# Fitting an antibody to a lipoyl-binding domain

How can an antibody grip a surface where acidic side chains lie among hydrophobic ones? Covering nonpolar groups is favorable, but stripping water from nearby charges costs energy. Here that surface belongs to a bacterial lipoyl-binding domain-containing protein, and the binder is an antibody Fv. All structures and outcomes are computed predictions, not measurements.

Target sequence: MTSTPLLMPQLGNEITEAEVTEWLKQPGDTVEKDELVVIITTTKMSMELEAPAAGKLGEILVPEGELAEVGAALTMIESR

Starting Fv: VH: EVQLLESGGGLVQPGGSLRLSCAASGFTFSGGAMSWVRQAPGKGLEWVSSITGGRDNTYYADSVKGRFTISRDNSKNTLYLQMNSLRAEDTAVYYCARYLYTKSKGGYGIAVWGQGTTVTVSS VL: QAVLTQPASLSASPGASASLTCTLRSGFSVDGFSIYWYQQKPGSPPQYLLRYQSDSKKQQGSGVPSRFSGSKDASANAGILLISGLQSEDEADYYCMIIFIGRWVFGGGTKLTVL

The two are predicted to dock like this:
Amino acid sequence: MTSTPLLMPQLGNEITEAEVTEWLKQPGDTVEKDELVVIITTTKMSMELEAPAAGKLGEILVPEGELAEVGAALTMIESR
Amino acid sequence: EVQLLESGGGLVQPGGSLRLSCAASGFTFSGGAMSWVRQAPGKGLEWVSSITGGRDNTYYADSVKGRFTISRDNSKNTLYLQMNSLRAEDTAVYYCARYLYTKSKGGYGIAVWGQGTTVTVSS
Amino acid sequence: QAVLTQPASLSASPGASASLTCTLRSGFSVDGFSIYWYQQKPGSPPQYLLRYQSDSKKQQGSGVPSRFSGSKDASANAGILLISGLQSEDEADYYCMIIFIGRWVFGGGTKLTVL
């Protein structure tokens, strides 16, 4: 019943977007809070992002190879 | 239990070919990246290649580009490495590895490793 | 180029602490990467020890004792594996690794001797 967005985080000063490099989970997968679900990158950095809540991974909103701005939703976590 | 089991190693002449396989069990295979990492006798770990679960993106170390091809068959839970134009410096133990993490299963490591399969390239 | 540098060897006494360094090449900031650590004993595959990005973003491998911990030294541009209370079974090769643009980049490894 609850949908929690996984957002592109603030990555430091002057970084406004990052590329989604690899999804570690797929739509429908069960995830735990803080489980690693996606890797994002800039020209000199890579970071794993954690699930914000336990639930099922929703549809991928930003596929591998695409850019997303800070604050954009990358997917939703569907919790009951 | 999570398991990775490599096979297909052996003795081959320079210029020859081998296909390595990695059979996976105990986790959802289709959902994540798989990698090959090799270790020459007495040497350190060297990443060889990776394939993602999502868009079939593939990545190769410069030392193997154009000669090796990584692939996966999600219906068989199997990762492959096709190695062509083999050279003596490709002699190593080849491990497959999976980027995997879950708290509910006791916190599997970020890379789960197989036991390795040995490739020897020798005249 | 983008190389992780580890000292080739390190010795420490039982019960002491060992601090293993993993230095990133200039042009890369350690603060932008998770540092993965692996232990390898002769004749065995590597075993995952831990990941350290920050104090709030870290994981210990399953069954890895808490005397193994990760940190970073930003002034040295390095990841650090700290092993406290050294035991004889800690004698092994230790590798650091980062993931960058789909590539796994390993350090050259440090042979830790406990004597």

Numbering is sequential along each chain. Each step mutates the parent sequence, meaning the best design so far.

## Step 1: Heavy-chain G53K

Problem: What does a lysine do in CDR-H2?

Solution: It is predicted to be neutral, so the parent sequence stays. Glycine only brushes target Gln26. Lysine contacts target Lys25 and Gln26, hydrogen-bonds to the Leu24 and Lys25 backbone, and forms a salt bridge with Asp29. Desolvating and immobilizing it may cancel these gains.

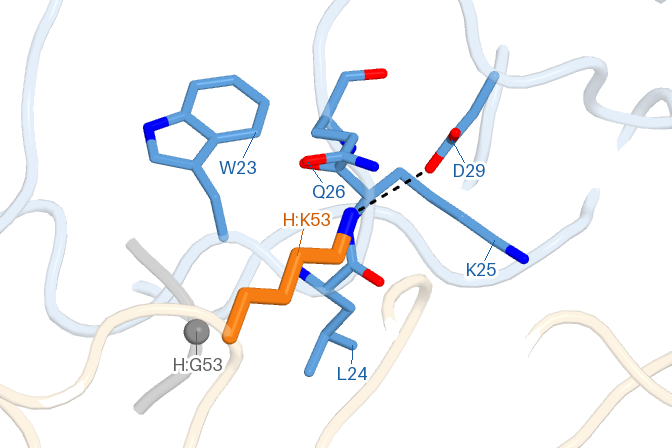
Heavy-chain G53K, with the old residue gray, the new orange, and target residues including Lys25, Gln26 and Asp29 blue. In every panel, a dashed line is a polar contact in that particular model; only those that persist from model to model count as bonds in the text.

## Step 2: Heavy-chain N57I and Y99L

Problem: How do aliphatic replacements fare in CDR-H2 and CDR-H3?

Solution: The pair is predicted to stabilize the complex greatly and is carried forward. Isoleucine rests against target Glu64, which asparagine hardly reaches, while leucine keeps tyrosine's contact with target Leu24. Heavy-chain Thr52 and Gly54 also gain contacts with target Glu64. CDR-H2 may sit better, though neither mutation can be credited alone.

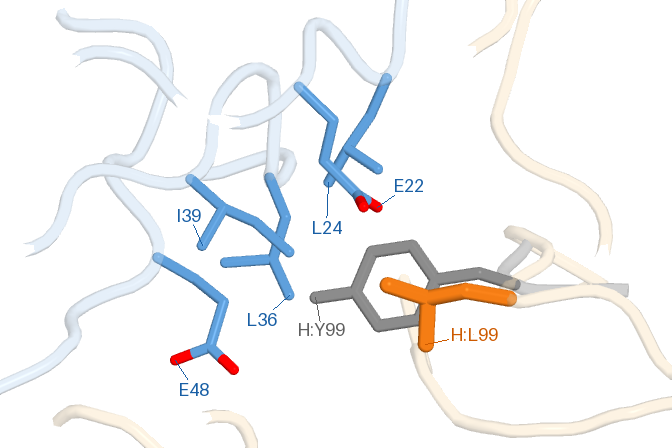
Heavy-chain Y99L near target Leu24, Leu36 and Ile39.

## Step 3: Heavy-chain G31S

Problem: Does adding a hydroxyl to CDR-H1 matter?

Solution: It is expected to help, and joins the parent sequence. Serine retains glycine's backbone hydrogen bond to target Gln26 and adds a hydrogen bond to Asp29, probably at little cost in flexibility.

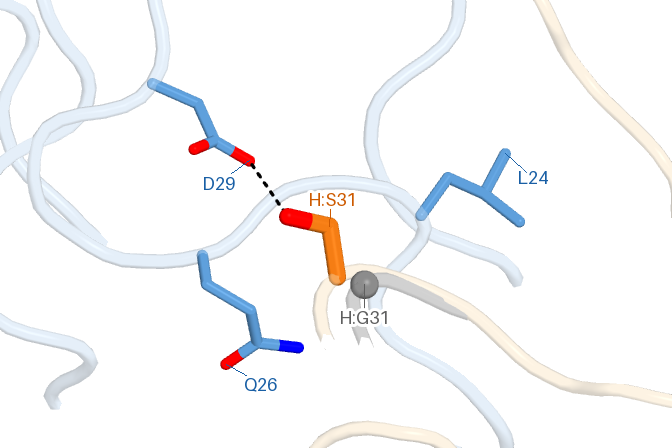
Heavy-chain G31S near target Gln26 and Asp29.

## Step 4: Light-chain W104R

Problem: What if arginine replaces tryptophan in CDR-L3?

Solution: The predicted effect is strongly positive, and the mutation is kept. Tryptophan has no persistent target contact, whereas arginine forms a salt bridge with target Glu22, plausibly compensating that charge within the interface.

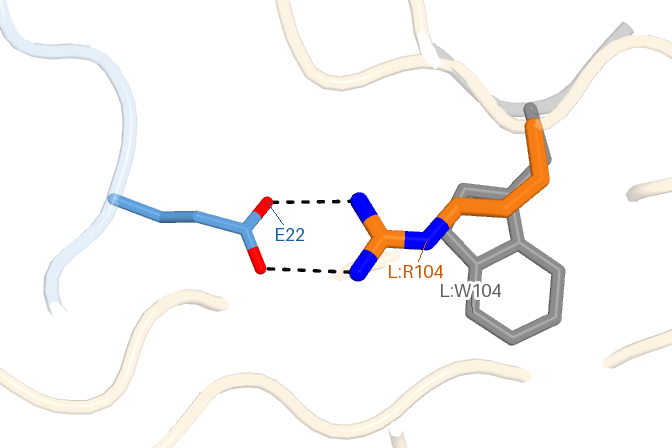
Light-chain W104R with target Glu22.

## Step 5: Heavy-chain I57F

Problem: How does an aromatic ring compare with isoleucine in CDR-H2?

Solution: Phenylalanine is inferior by the score, so isoleucine stays. Both lie against target Glu64, but heavy-chain Gly54 and Arg55 lose hydrogen bonds to that residue. The ring may displace the loop, outweighing contacts gained elsewhere.

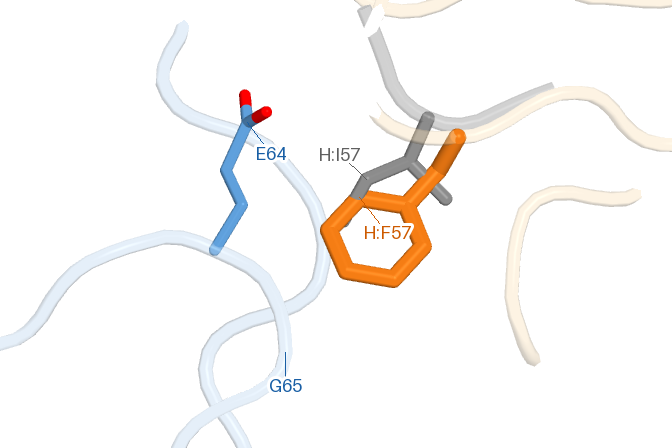
Heavy-chain I57F near target Glu64 and Gly65.

## Step 6: Light-chain R51F and I99T

Problem: What follows from removing a framework charge and making CDR-L3 more polar?

Solution: The pair is expected to hurt and is dropped. Phenylalanine keeps arginine's contact with target Leu36 but loses the Glu48 salt bridge. Threonine trades packing against target Ile39 for another hydrogen bond to Ser46. Either loss could be responsible.

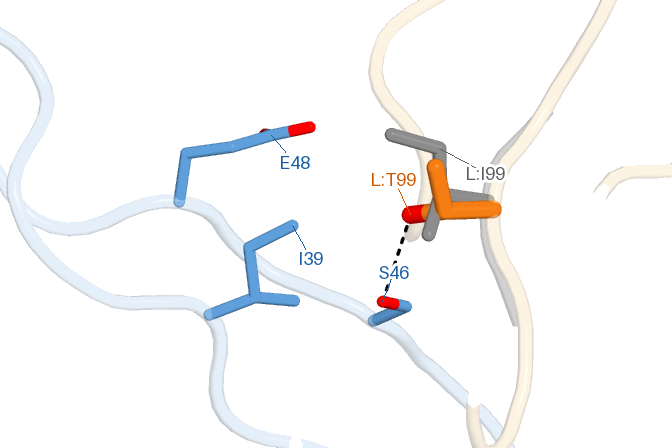
Light-chain I99T near target Ile39 and Ser46.

## Step 7: Light-chain R51E

Problem: What does reversing this framework charge do?

Solution: It is predicted to be highly deleterious, and arginine stays. Arginine pairs with target Glu48, which glutamate would probably repel. The variant cannot be placed reliably on the target, so its contacts are unknown.

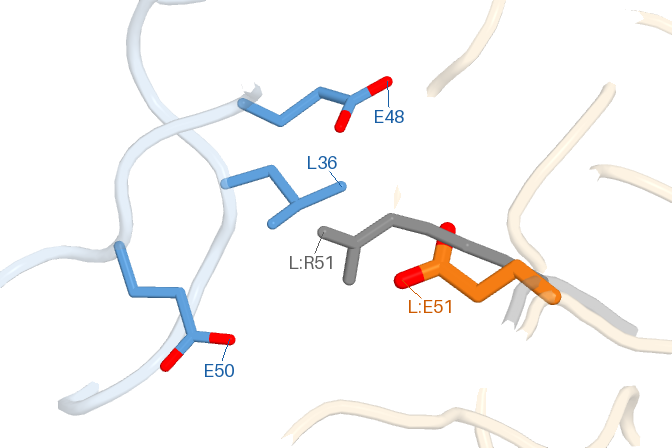
Light-chain R51E, laid onto the parent sequence's pose, near target Leu36, Glu48 and Glu50.

## Step 8: Heavy-chain R55S and light-chain Q53L

Problem: How does serine in CDR-H2 combine with leucine in CDR-L2?

Solution: The predicted effect is negative, and neither is kept. Serine gives up arginine's salt bridge with target Glu66 and its hydrogen bond to the Glu64 backbone. Leucine packs against target Met47, which glutamine only grazes, but apparently does not compensate.

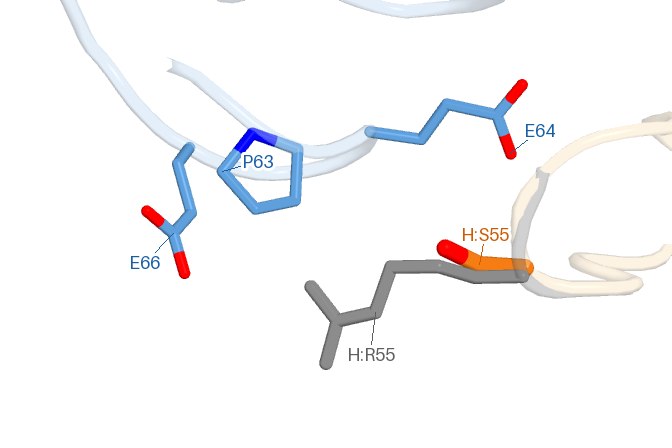
Heavy-chain R55S near target Glu64 and Glu66.

## Step 9: Heavy-chain S31R and light-chain G32A

Problem: What happens when side chains grow in CDR-H1 and CDR-L1?

Solution: The pair is predicted to destabilize the complex greatly and is discarded. Arginine replaces serine's hydrogen bonds to target Gln26 and Asp29 with Gln26 packing, a hydrogen bond to the Pro27 backbone and an Asp29 salt bridge. Alanine keeps the backbone bond to target Ser46 and adds contact with Met45. These contacts do not readily explain the decline.

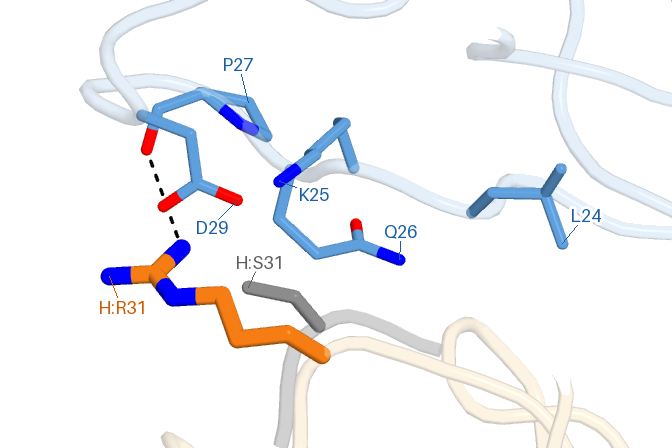
Heavy-chain S31R near target Gln26, Pro27 and Asp29.

## Step 10: Light-chain I99K

Problem: Does another positive charge suit CDR-L3?

Solution: Lysine is far inferior by the score, so isoleucine remains. Both contact target Ile39 and Ser46, although light-chain Phe100 now loses target Met45. Burying a charge beside hydrophobic target Ile39 may be the larger cost.

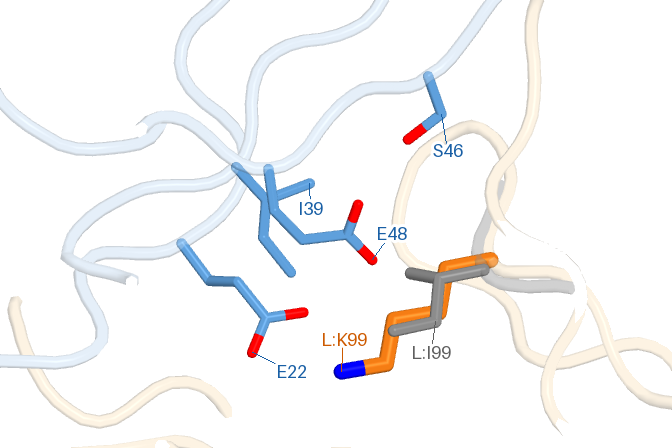
Light-chain I99K near target Ile39, Ser46 and Glu48.

## Step 11: Light-chain R104H

Problem: How does histidine compare with arginine in CDR-L3?

Solution: It is expected to hurt considerably and is not adopted. The salt bridge with target Glu22 disappears, and packing shifts elsewhere. Shorter and mostly uncharged, histidine seems no better equipped than tryptophan to engage that carboxylate.

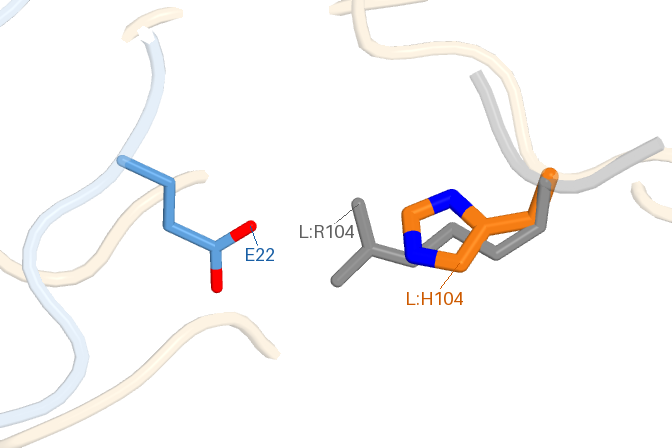
Light-chain R104H with target Glu22.

## Step 12: Heavy-chain T52S

Problem: What does removing a methyl group from CDR-H2 do?

Solution: The predicted effect is strongly negative, and threonine stays. Serine preserves the hydrogen bond to target Glu64 but loses packing against Glu22 and Glu64, suggesting that the methyl fills useful space between them.

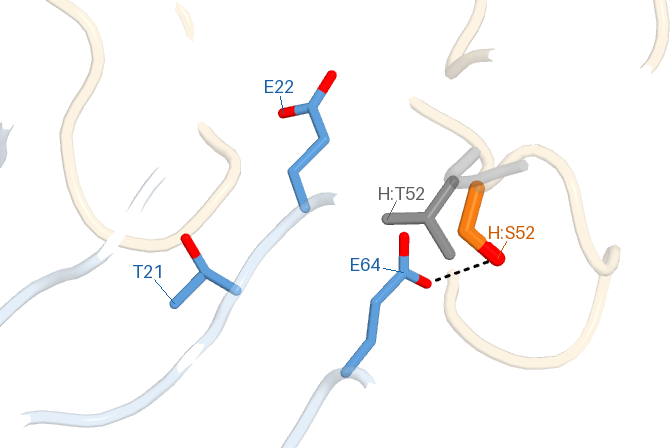
Heavy-chain T52S near target Glu22 and Glu64.

## Step 13: Heavy-chain Y101N and light-chain R104L

Problem: How do asparagine in CDR-H3 and leucine in CDR-L3 fare?

Solution: Together they are predicted to be highly deleterious, leaving the parent sequence unchanged. Asparagine loses tyrosine's packing against target Glu35 and Leu36, while leucine forfeits the salt bridge with target Glu22. Both losses may contribute.

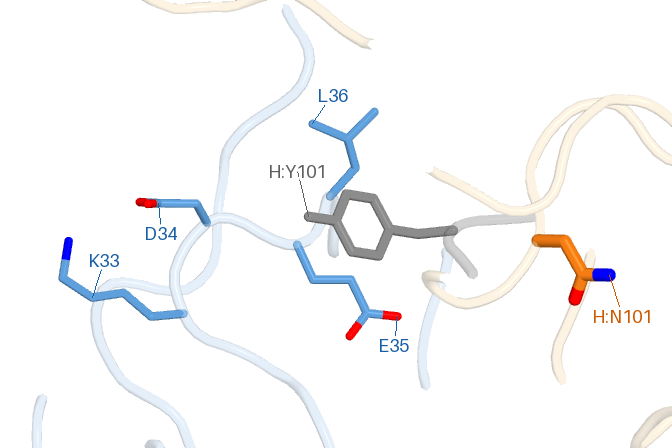
Heavy-chain Y101N near target Glu35 and Leu36.

## Step 14: Heavy-chain S31Y and A33I

Problem: What does extra bulk do in CDR-H1?

Solution: This pair is inferior by the score and is set aside. Tyrosine exchanges serine's hydrogen bonds for packing against target Trp23, Lys25, Gln26 and Pro27. Isoleucine meets target Glu22 more fully than alanine does. Contacts with target Leu36, Ile39 and Glu48 are lost elsewhere, so the bulk may shift the binder.

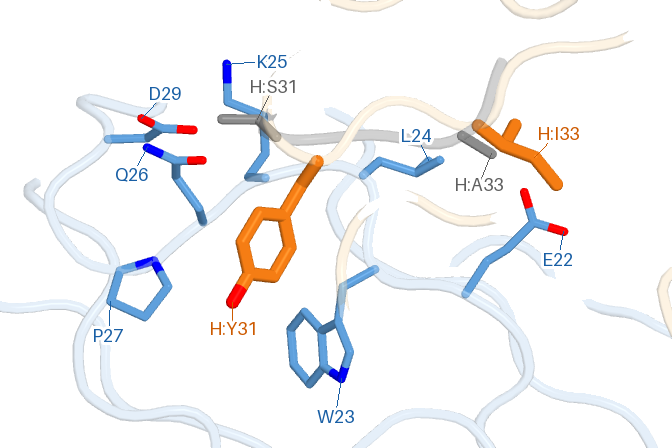
Heavy-chain S31Y and A33I near target Glu22, Trp23, Gln26 and Asp29.

## Step 15: Heavy-chain G32S and I110M

Problem: What comes of placing serine in CDR-H1 and methionine in CDR-H3?

Solution: They are expected to hurt greatly, and neither is kept. Glycine lightly touches target Trp23 and Leu24, and isoleucine target Leu36; neither replacement holds a steady contact. Heavy-chain Ser31 also loses its hydrogen bonds, perhaps because the loop's shape depends on the neighboring glycine.

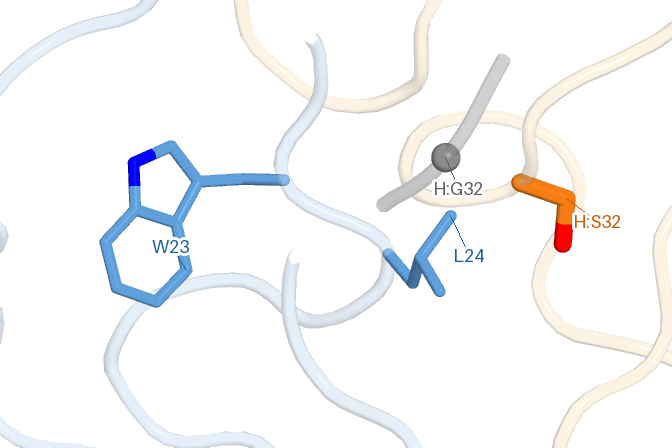
Heavy-chain G32S near target Trp23 and Leu24.

## Step 16: Heavy-chain S31K and light-chain K57I

Problem: What if CDR-H1 gains a lysine while CDR-L2 gives one up?

Solution: The pair is predicted to destabilize the complex markedly and is dropped. The new lysine trades serine's hydrogen bonds for packing against target Gln26 and an Asp29 salt bridge. Light-chain position 57 scarcely reaches target Glu50 either way. Packing lost elsewhere, at target Leu36 and Met45, may contribute.

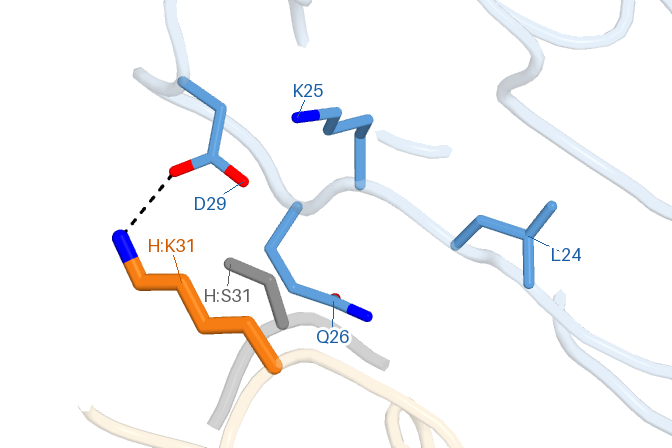
Heavy-chain S31K near target Gln26 and Asp29.

## Heavy-chain G31S, N57I and Y99L with light-chain W104R

The best design combines these mutations. It is far superior to the start by the score, and its interface is modeled with confidence.

Final Fv: VH: EVQLLESGGGLVQPGGSLRLSCAASGFTFSSGAMSWVRQAPGKGLEWVSSITGGRDITYYADSVKGRFTISRDNSKNTLYLQMNSLRAEDTAVYYCARLLYTKSKGGYGIAVWGQGTTVTVSS VL: QAVLTQPASLSASPGASASLTCTLRSGFSVDGFSIYWYQQKPGSPPQYLLRYQSDSKKQQGSGVPSRFSGSKDASANAGILLISGLQSEDEADYYCMIIFIGRRVFGGGTKLTVL

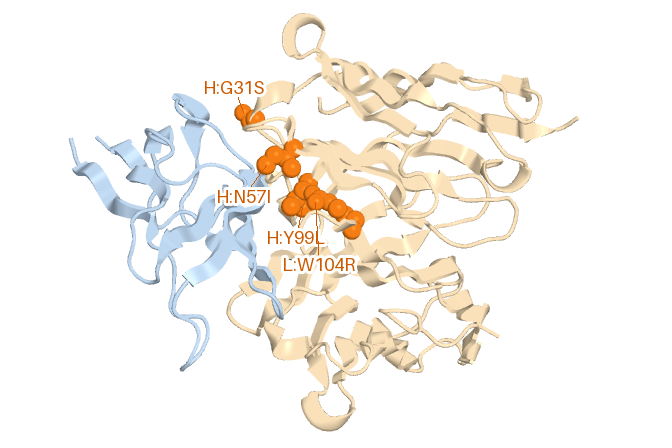
The final complex, with the target pale blue, the binder pale orange and the mutated side chains as orange spheres.

## What this target wants

The predictions favor precisely placed arginines: light-chain Arg104 at target Glu22, light-chain Arg51 at target Glu48 and, less certainly, heavy-chain Arg55 at target Glu66.

They also favor compact, branched side chains, with heavy-chain Thr52 and Ile57 against target Glu64 and light-chain Ile99 against target Ile39. Further modeled packing comes from heavy-chain Leu99 and Tyr101 at target Leu24 and Leu36, and light-chain Phe33 and Phe100 around target Met45.

In CDR-H1, small residues appear preferable, notably heavy-chain Ser31 bonding to target Asp29, although larger replacements are tested only in pairs.

The predictions disfavor an acid facing target Glu48, a charge beside target Ile39 and a phenylalanine ring at heavy-chain position 57. Even on this acidic surface, an added salt bridge does not guarantee better predicted binding.